# Side-chain replacements in a minibinder against a Clostridium bacteriocin

The target was a bacteriocin from Clostridium.

Target sequence: MKKITTLVLSVALFSGIFCQSAFATSASRSTSACNGKLTSDVWIQSMSDHDGTGEFQVAAKYSGTKPRYANWIKTQWEFYSVGVGAGITWSGITANVSGSGHSTGSYWKNTNSRSASFRGRVSGNGLCLYVGCTNTATMFAWGKPYSTLAKV

Starting binder sequence: MEEEKKLIKKYQKIVKKLKTKKDWKEFLKSLRKEREELKRRKIEVEREMEEEEEGSGRYRELEEELEFIEFHQEMVEQLIYGIESWMASN

Folding the sequences together gives this model.
Amino acid sequence: MKKITTLVLSVALFSGIFCQSAFATSASRSTSACNGKLTSDVWIQSMSDHDGTGEFQVAAKYSGTKPRYANWIKTQWEFYSVGVGAGITWSGITANVSGSGHSTGSYWKNTNSRSASFRGRVSGNGLCLYVGCTNTATMFAWGKPYSTLAKV
Amino acid sequence: MEEEKKLIKKYQKIVKKLKTKKDWKEFLKSLRKEREELKRRKIEVEREMEEEEEGSGRYRELEEELEFIEFHQEMVEQLIYGIESWMASN
């Protein structure tokens, strides 16, 4: 499956919702895993404005039935930016985890599961012109690892 | 993926070197030029895809190019917007 980058919901569609005109992008990539697929999903509300804060979501999802559950499944995200003095700060909405730096991220891993996901907020420091995110989905099932990566 | 990484690094390097208002204006001008070239190239790729059999090797190559063009367009649009907004505030 080819990566799909979407200029989601033009500024005109969201006028009045965002003071700084925010864009959102998403990507999804799948690979065969067992009798199904492992999918990496990433969505980020764009940080193209120079002082905004946006939401992000990442997920690793397994659709097979043999086995029904992966021994473990992990979503691992890393942010990057384009800008001058541009650092990134992110935090979970419900989970008490956070990070900061010019390249920063973390992971969420579940055992005996079909998915792992994480929701958070991300903001750019300095003159931050663009914030993107790489999400790597990984799982282990019946002695074999699988991995796929999506990027915005 | 490799092309996307190269593109990100390219803009990261350029932005780090910009010092003056003139430098930023020159970069903005180049981004606007890239925006127009990407529009033209996208149309060309889409027309070529219409002439190719879906599922062929050539069609797949064109799909990959289109995906990269769209990635490139998104980044250019956000860079232009950010620079224009910053210049209007300063």

All structures and binding effects described here were predicted by computation, not measured.

## Round 1: Met75→Ile and Ile83→Met

Once Met75→Ile and Ile83→Met were introduced, the binder was predicted to be neither tighter nor weaker. In its third helix, Met75 had rested on target Tyr130, and Ile83 on target Leu129. The variant could not be placed reliably, so its contacts were unknown. The starting sequence remained the working design.

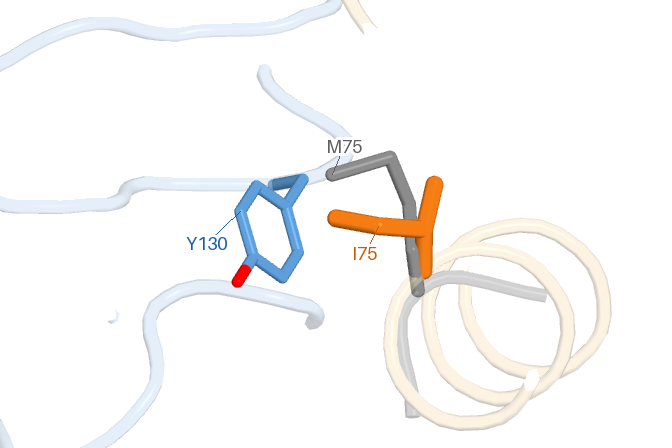
Met75→Ile overlaid on the earlier pose, with the old side chain gray, the new one orange and target Tyr130 blue. Only one of the repeated predictions is pictured each time, with dashes for its possible hydrogen bonds; a bond that most other predictions lack is treated as absent in the text.

## Round 2: Glu4→Met, Ile8→Leu, Glu64→Asp and Glu67→Lys

For the variant with Glu4→Met, Ile8→Leu, Glu64→Asp and Glu67→Lys, predicted binding deteriorated. Binder Ile8 had touched target Tyr80, and binder Glu67 had formed a salt bridge with target Arg29. Lysine might have repelled that arginine, but four replacements and an uncertain pose left the cause open.

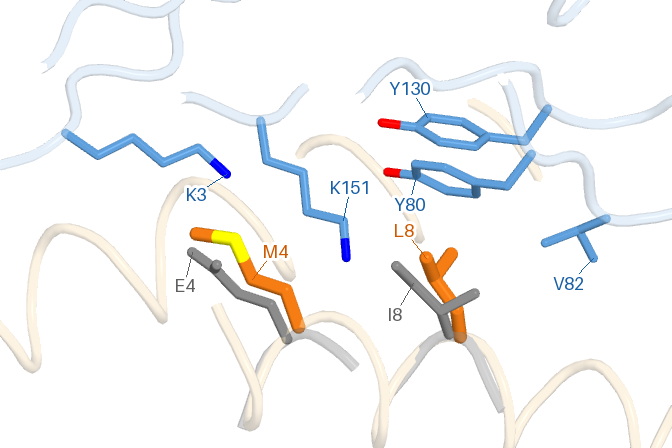
Ile8→Leu and Glu4→Met overlaid on the earlier pose, near target Tyr80 and Lys151.

## Round 3: Glu67→Asp

The predicted effect of Glu67→Asp was stronger binding. The shorter third-helix side chain lost its bridge to target Arg29, while the binder shifted and its Tyr81 met target Ala22. These contacts did not clearly explain the gain. Asp67 entered the working design.

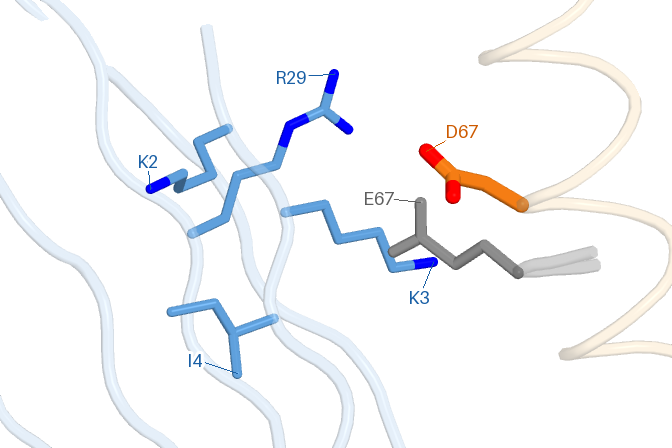
Glu67→Asp with target Lys3 and Arg29.

## Round 4: Glu74→Asn

Variant Glu74→Asn was predicted to be strongly affinity-lowering and was discarded. Glu74, in the third helix, had only grazed target Phe23 and Thr25, and the variant had no dependable pose. Such light contacts did not account for so large a loss.

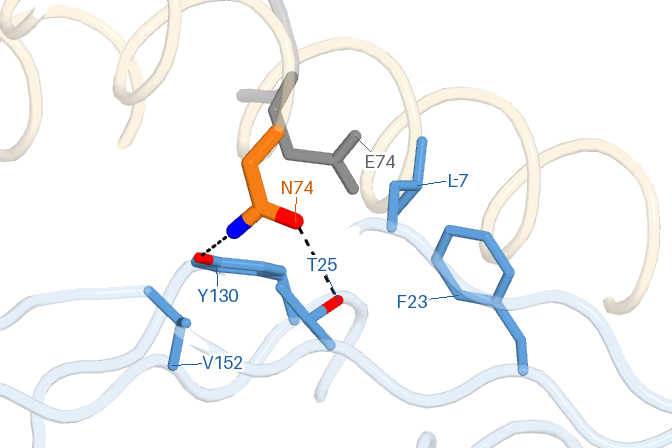
Glu74→Asn with target Phe23, Thr25 and Tyr130.

## Round 5: Phe68→Lys, Gln78→Asn, Tyr81→Glu and Trp86→Tyr

The binder was altered by Phe68→Lys, Gln78→Asn, Tyr81→Glu and Trp86→Tyr. Its modelled grip was thereby loosened. Position 78 lost target Phe23 and position 81 lost target Ala22, while position 86 still met target Leu127 and position 68 remained without a steady partner. Reduced packing may have outweighed contacts gained elsewhere, though no replacement was isolated.

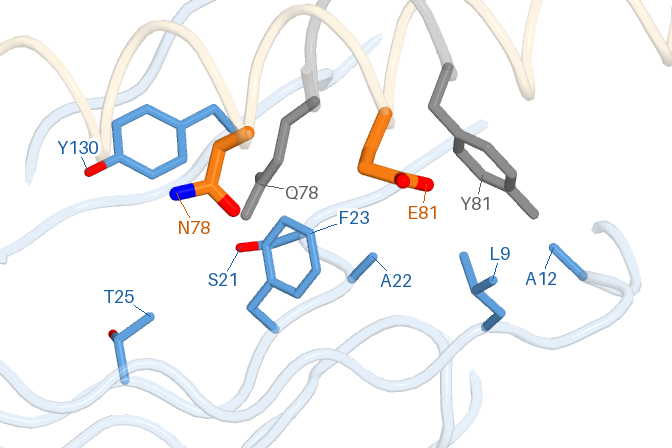
Gln78→Asn and Tyr81→Glu with target Ala22, Phe23 and Tyr130.

## Round 6: Phe71→Trp

For predicted binding, Phe71→Trp was beneficial. In the third helix, phenylalanine had lain against target Tyr80 and Lys151. Tryptophan kept both contacts, reached target Val152, and hydrogen-bonded to Tyr80 and the Val152 backbone. Its larger ring system, which carries a hydrogen-bond donor, apparently suited this partly polar site. Salt bridges also formed from binder Glu64 to target Arg29 and from binder Asp67 to target Lys151. Trp71 was kept.

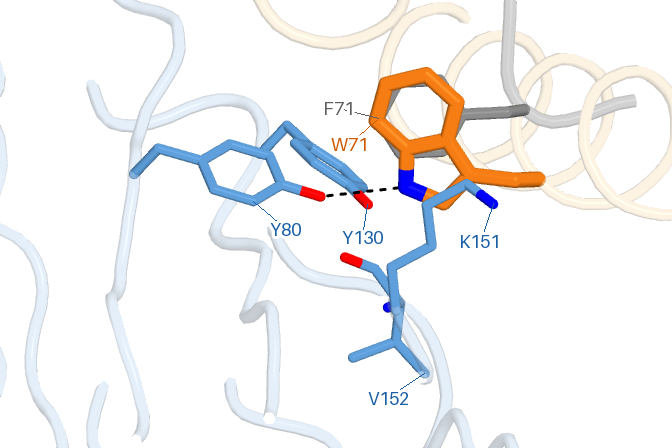
Phe71→Trp with target Tyr80, Lys151 and Val152.

## Round 7: Tyr81→Lys, Gly82→Ala, Ser85→Lys and Trp86→Tyr

Once Tyr81→Lys, Gly82→Ala, Ser85→Lys and Trp86→Tyr were introduced, the design became a tighter binder in the model. Ala82 settled against target Leu129, which glycine had only brushed. Lys81 met target Phe23 instead of Ala22, Lys85 made little contact, and Tyr86 retained target Leu127 but lost Leu13. Alanine adds a methyl group and favors helices, which may have helped, but the credit belonged to the group. All four were carried forward.

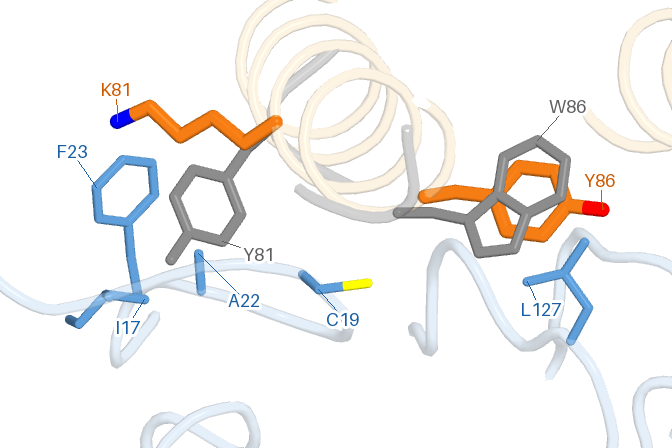
Trp86→Tyr and Tyr81→Lys near target Phe23 and Leu127, with the old binder overlaid on the new pose.

## Round 8: Glu74→Asn and Glu84→Lys

For the Glu74→Asn and Glu84→Lys variant, binding was expected to improve. The pose shifted, and position 74 exchanged packing against target Thr25 for a hydrogen bond to target Tyr130. Position 84 had no steady partner before or after. Asn74 alone had fared very badly in round 4, so its value apparently depended on the intervening replacements or on Lys84. Both joined the working design.

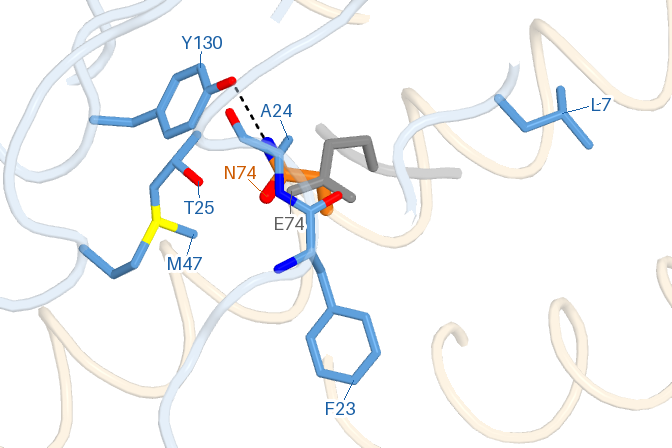
Glu74→Asn with target Thr25 and Tyr130.

## Round 9: Glu4→Arg and Glu77→Ala

The computed effect of Glu4→Arg with Glu77→Ala was weaker binding. In the first helix, Arg4 still touched target Lys151 but lost glutamate's salt bridge to it. Position 77 had no lasting contact either way, and binder Met75 left target Tyr80. Bringing two positive charges together was a plausible, though unisolated, cause.

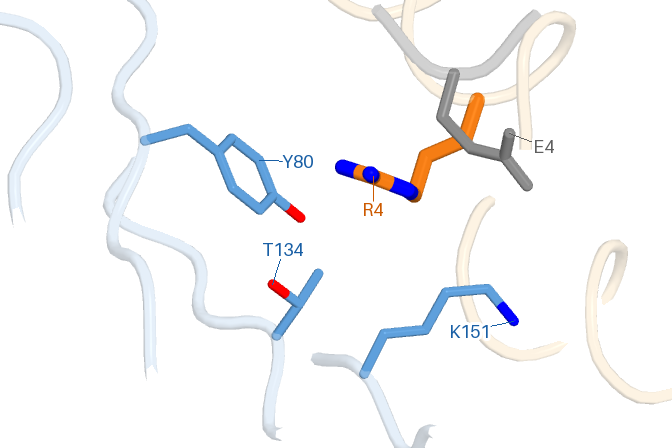
Glu4→Arg with target Tyr80 and Lys151.

## Round 10: Val15→Arg and Glu54→Arg

The variant carrying Val15→Arg and Glu54→Arg was computed to be affinity-lowering. First-helix Val15 had contacted target Gly83 and Leu129; in a shifted pose, arginine also reached target Val84 and Leu127. Binder loop position 54 lost a faint contact with target Lys2. Placing a charge among nonpolar residues may have cost more than the added contacts returned.

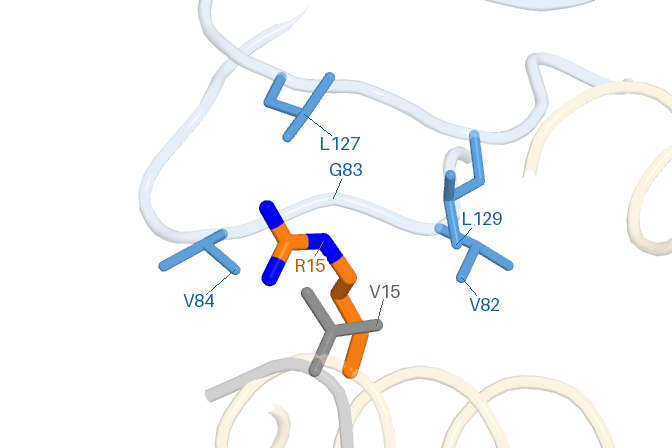
Val15→Arg with target Gly83, Val84, Leu127 and Leu129.

## Round 11: Leu66→Ile and Leu79→Arg

The binder was altered by Leu66→Ile and Leu79→Arg, and its predicted grip was greatly loosened. Leu66 had lacked a steady partner, whereas Leu79 had nestled against target Val82 and Leu129. No trustworthy pose emerged, but arginine was probably a poor match for those hydrophobic strand residues.

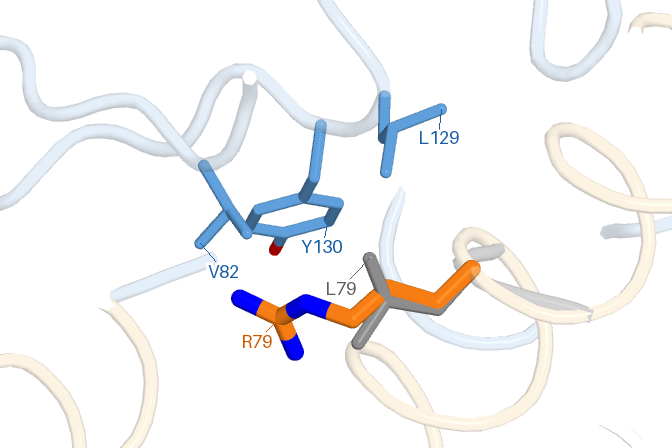
Leu79→Arg overlaid on the earlier pose, near target Val82 and Leu129.

## Round 12: Leu79→Met

For modelled binding, Leu79→Met was neutral. Methionine covered target Val82 and Leu129 as leucine had, suggesting that the site accepted another nonpolar side chain of similar size. Contacts changed elsewhere without net benefit, and the working design kept Leu79.

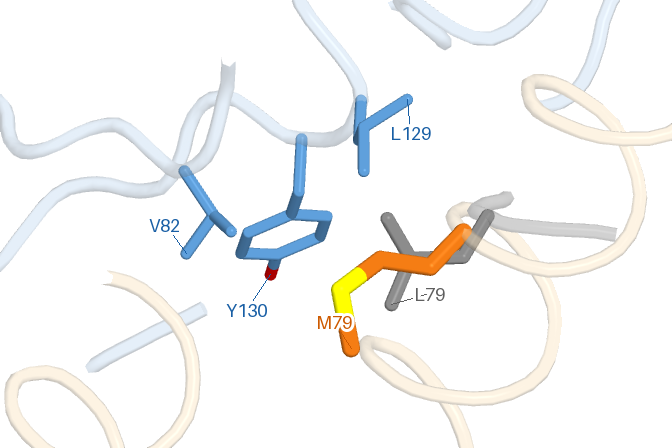
Leu79→Met with target Val82 and Leu129.

## Round 13: Gln12→Arg, Glu54→Leu, Glu77→Gln and Ala82→Asp

Once Gln12→Arg, Glu54→Leu, Glu77→Gln and Ala82→Asp were introduced, the binder was predicted to be much weaker. Arg12 preserved a hydrogen bond to the backbone of target Ser81 but lost packing against target Val82. Asp82 gained a hydrogen bond to target Ser48, yet set a charge against target Leu129, a possible penalty. Positions 54 and 77 stayed peripheral, and binder Glu64 lost its bridge to target Arg29. No single replacement could be blamed.

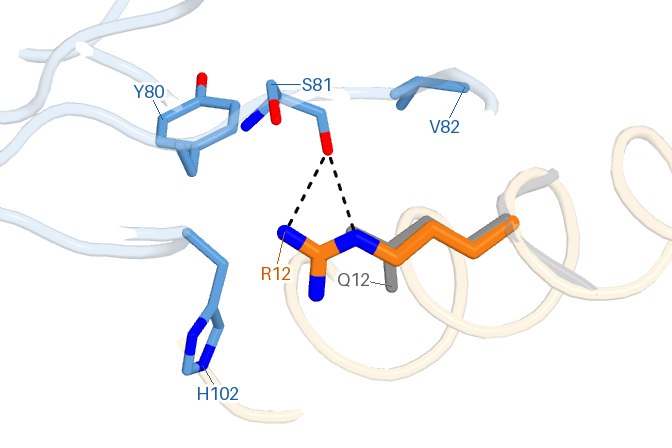
Gln12→Arg with target Ser81 and Val82.

## Round 14: Asn74→Met and Lys85→Arg

For the Asn74→Met and Lys85→Arg variant, computed binding deteriorated. Met74 traded the hydrogen bond to target Tyr130 for packing against target Leu9, Thr25 and Val152. Arg85 touched target Asp49 but lacked lysine's salt bridge to target Asp51. The new packing seemingly failed to repay the lost polar interactions.

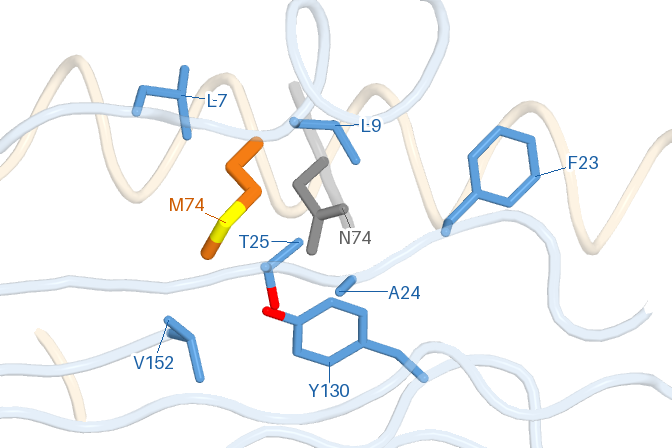
Asn74→Met with target Leu9, Thr25, Tyr130 and Val152.

## Round 15: Glu70→Lys

The expected effect of Glu70→Lys was neither stronger nor weaker binding. Third-helix Glu70 had leaned on target Leu7, which lysine scarcely reached, so that contact seemed to matter little. Glu70 stayed.

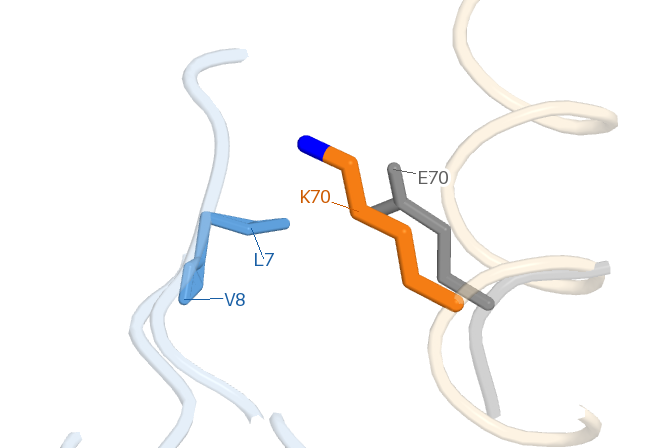
Glu70→Lys with target Leu7 and Val8.

## Round 16: Trp71→Asp and Leu79→Met

The variant combining Trp71→Asp and Leu79→Met was modelled as severely affinity-lowering. Asp71 formed a salt bridge with target Lys3 but gave up tryptophan's contacts with target Tyr80, Lys151 and Val152. The bridges gained in round 6 also disappeared. Met79 kept leucine's partners and had been neutral alone, which implicated the loss of tryptophan.

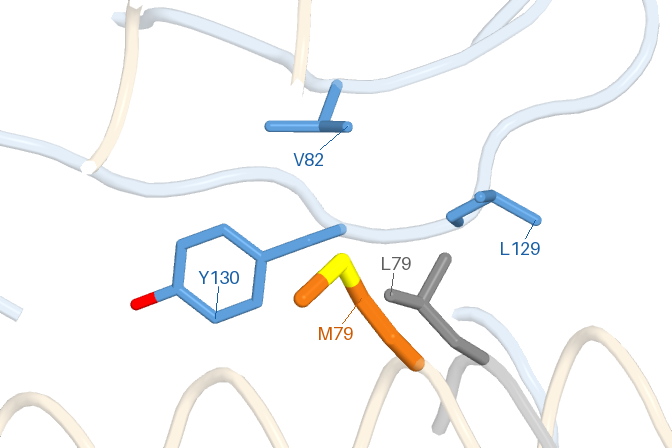
Leu79→Met with target Val82, Leu129 and Tyr130.

## Round 17: Glu77→Asn and Lys81→Glu

The binder was altered by Glu77→Asn and Lys81→Glu. Its predicted grip stayed as it was. Position 77 still had no stable contact, and position 81 lost its contact with target Ser48, which appeared dispensable. Neither replacement was adopted.

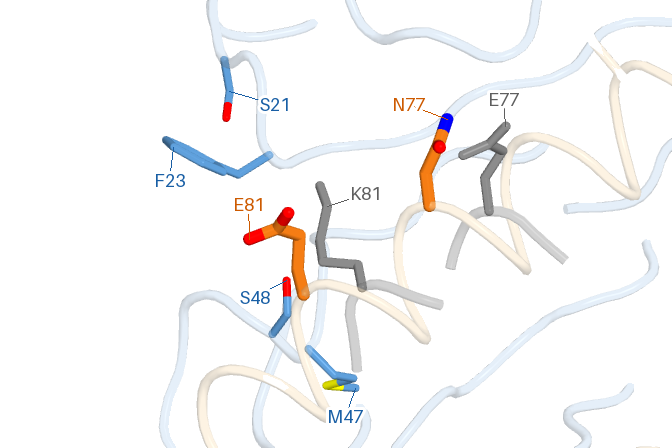
Lys81→Glu and Glu77→Asn with target Phe23 and Ser48.

## The resulting design

The best design was that of round 8, carrying Glu67→Asp, Phe71→Trp, Glu74→Asn, Tyr81→Lys, Gly82→Ala, Glu84→Lys, Ser85→Lys and Trp86→Tyr. It was predicted to bind far better than the start, with a confidently modelled interface.

Final sequence: MEEEKKLIKKYQKIVKKLKTKKDWKEFLKSLRKEREELKRRKIEVEREMEEEEEGSGRYRELEEELDFIEWHQNMVEQLIKAIKKYMASN

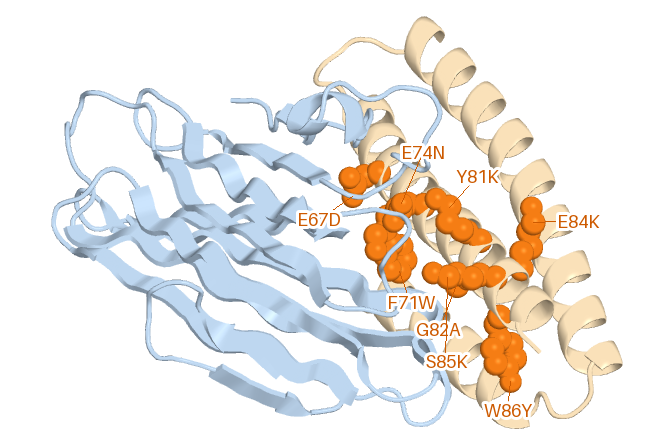
The final complex, with the target pale blue, the binder pale orange and replaced side chains as orange spheres.

The predictions favored tryptophan at binder position 71, against target Tyr80, Lys151 and Val152, and aspartate at 67; each helped as a single replacement. They also favored nonpolar packing from binder Val15, Trp24, Met75, Leu79, Ala82 and Ile83 across target Val82, Leu127, Leu129 and Tyr130, with methionine tolerated at 79.

Around this core, the favored binder paired acids at 4, 64 and 67 with target Lys151 and Arg29, and its Lys85 with target Asp51. Its Gln12 and Asn74 supplied hydrogen bonds, although Asn74 depended on context. Variants fared worse when they included a charge at binder position 15, 79 or 82, a base at 4 or 67, or a small acid in place of Trp71.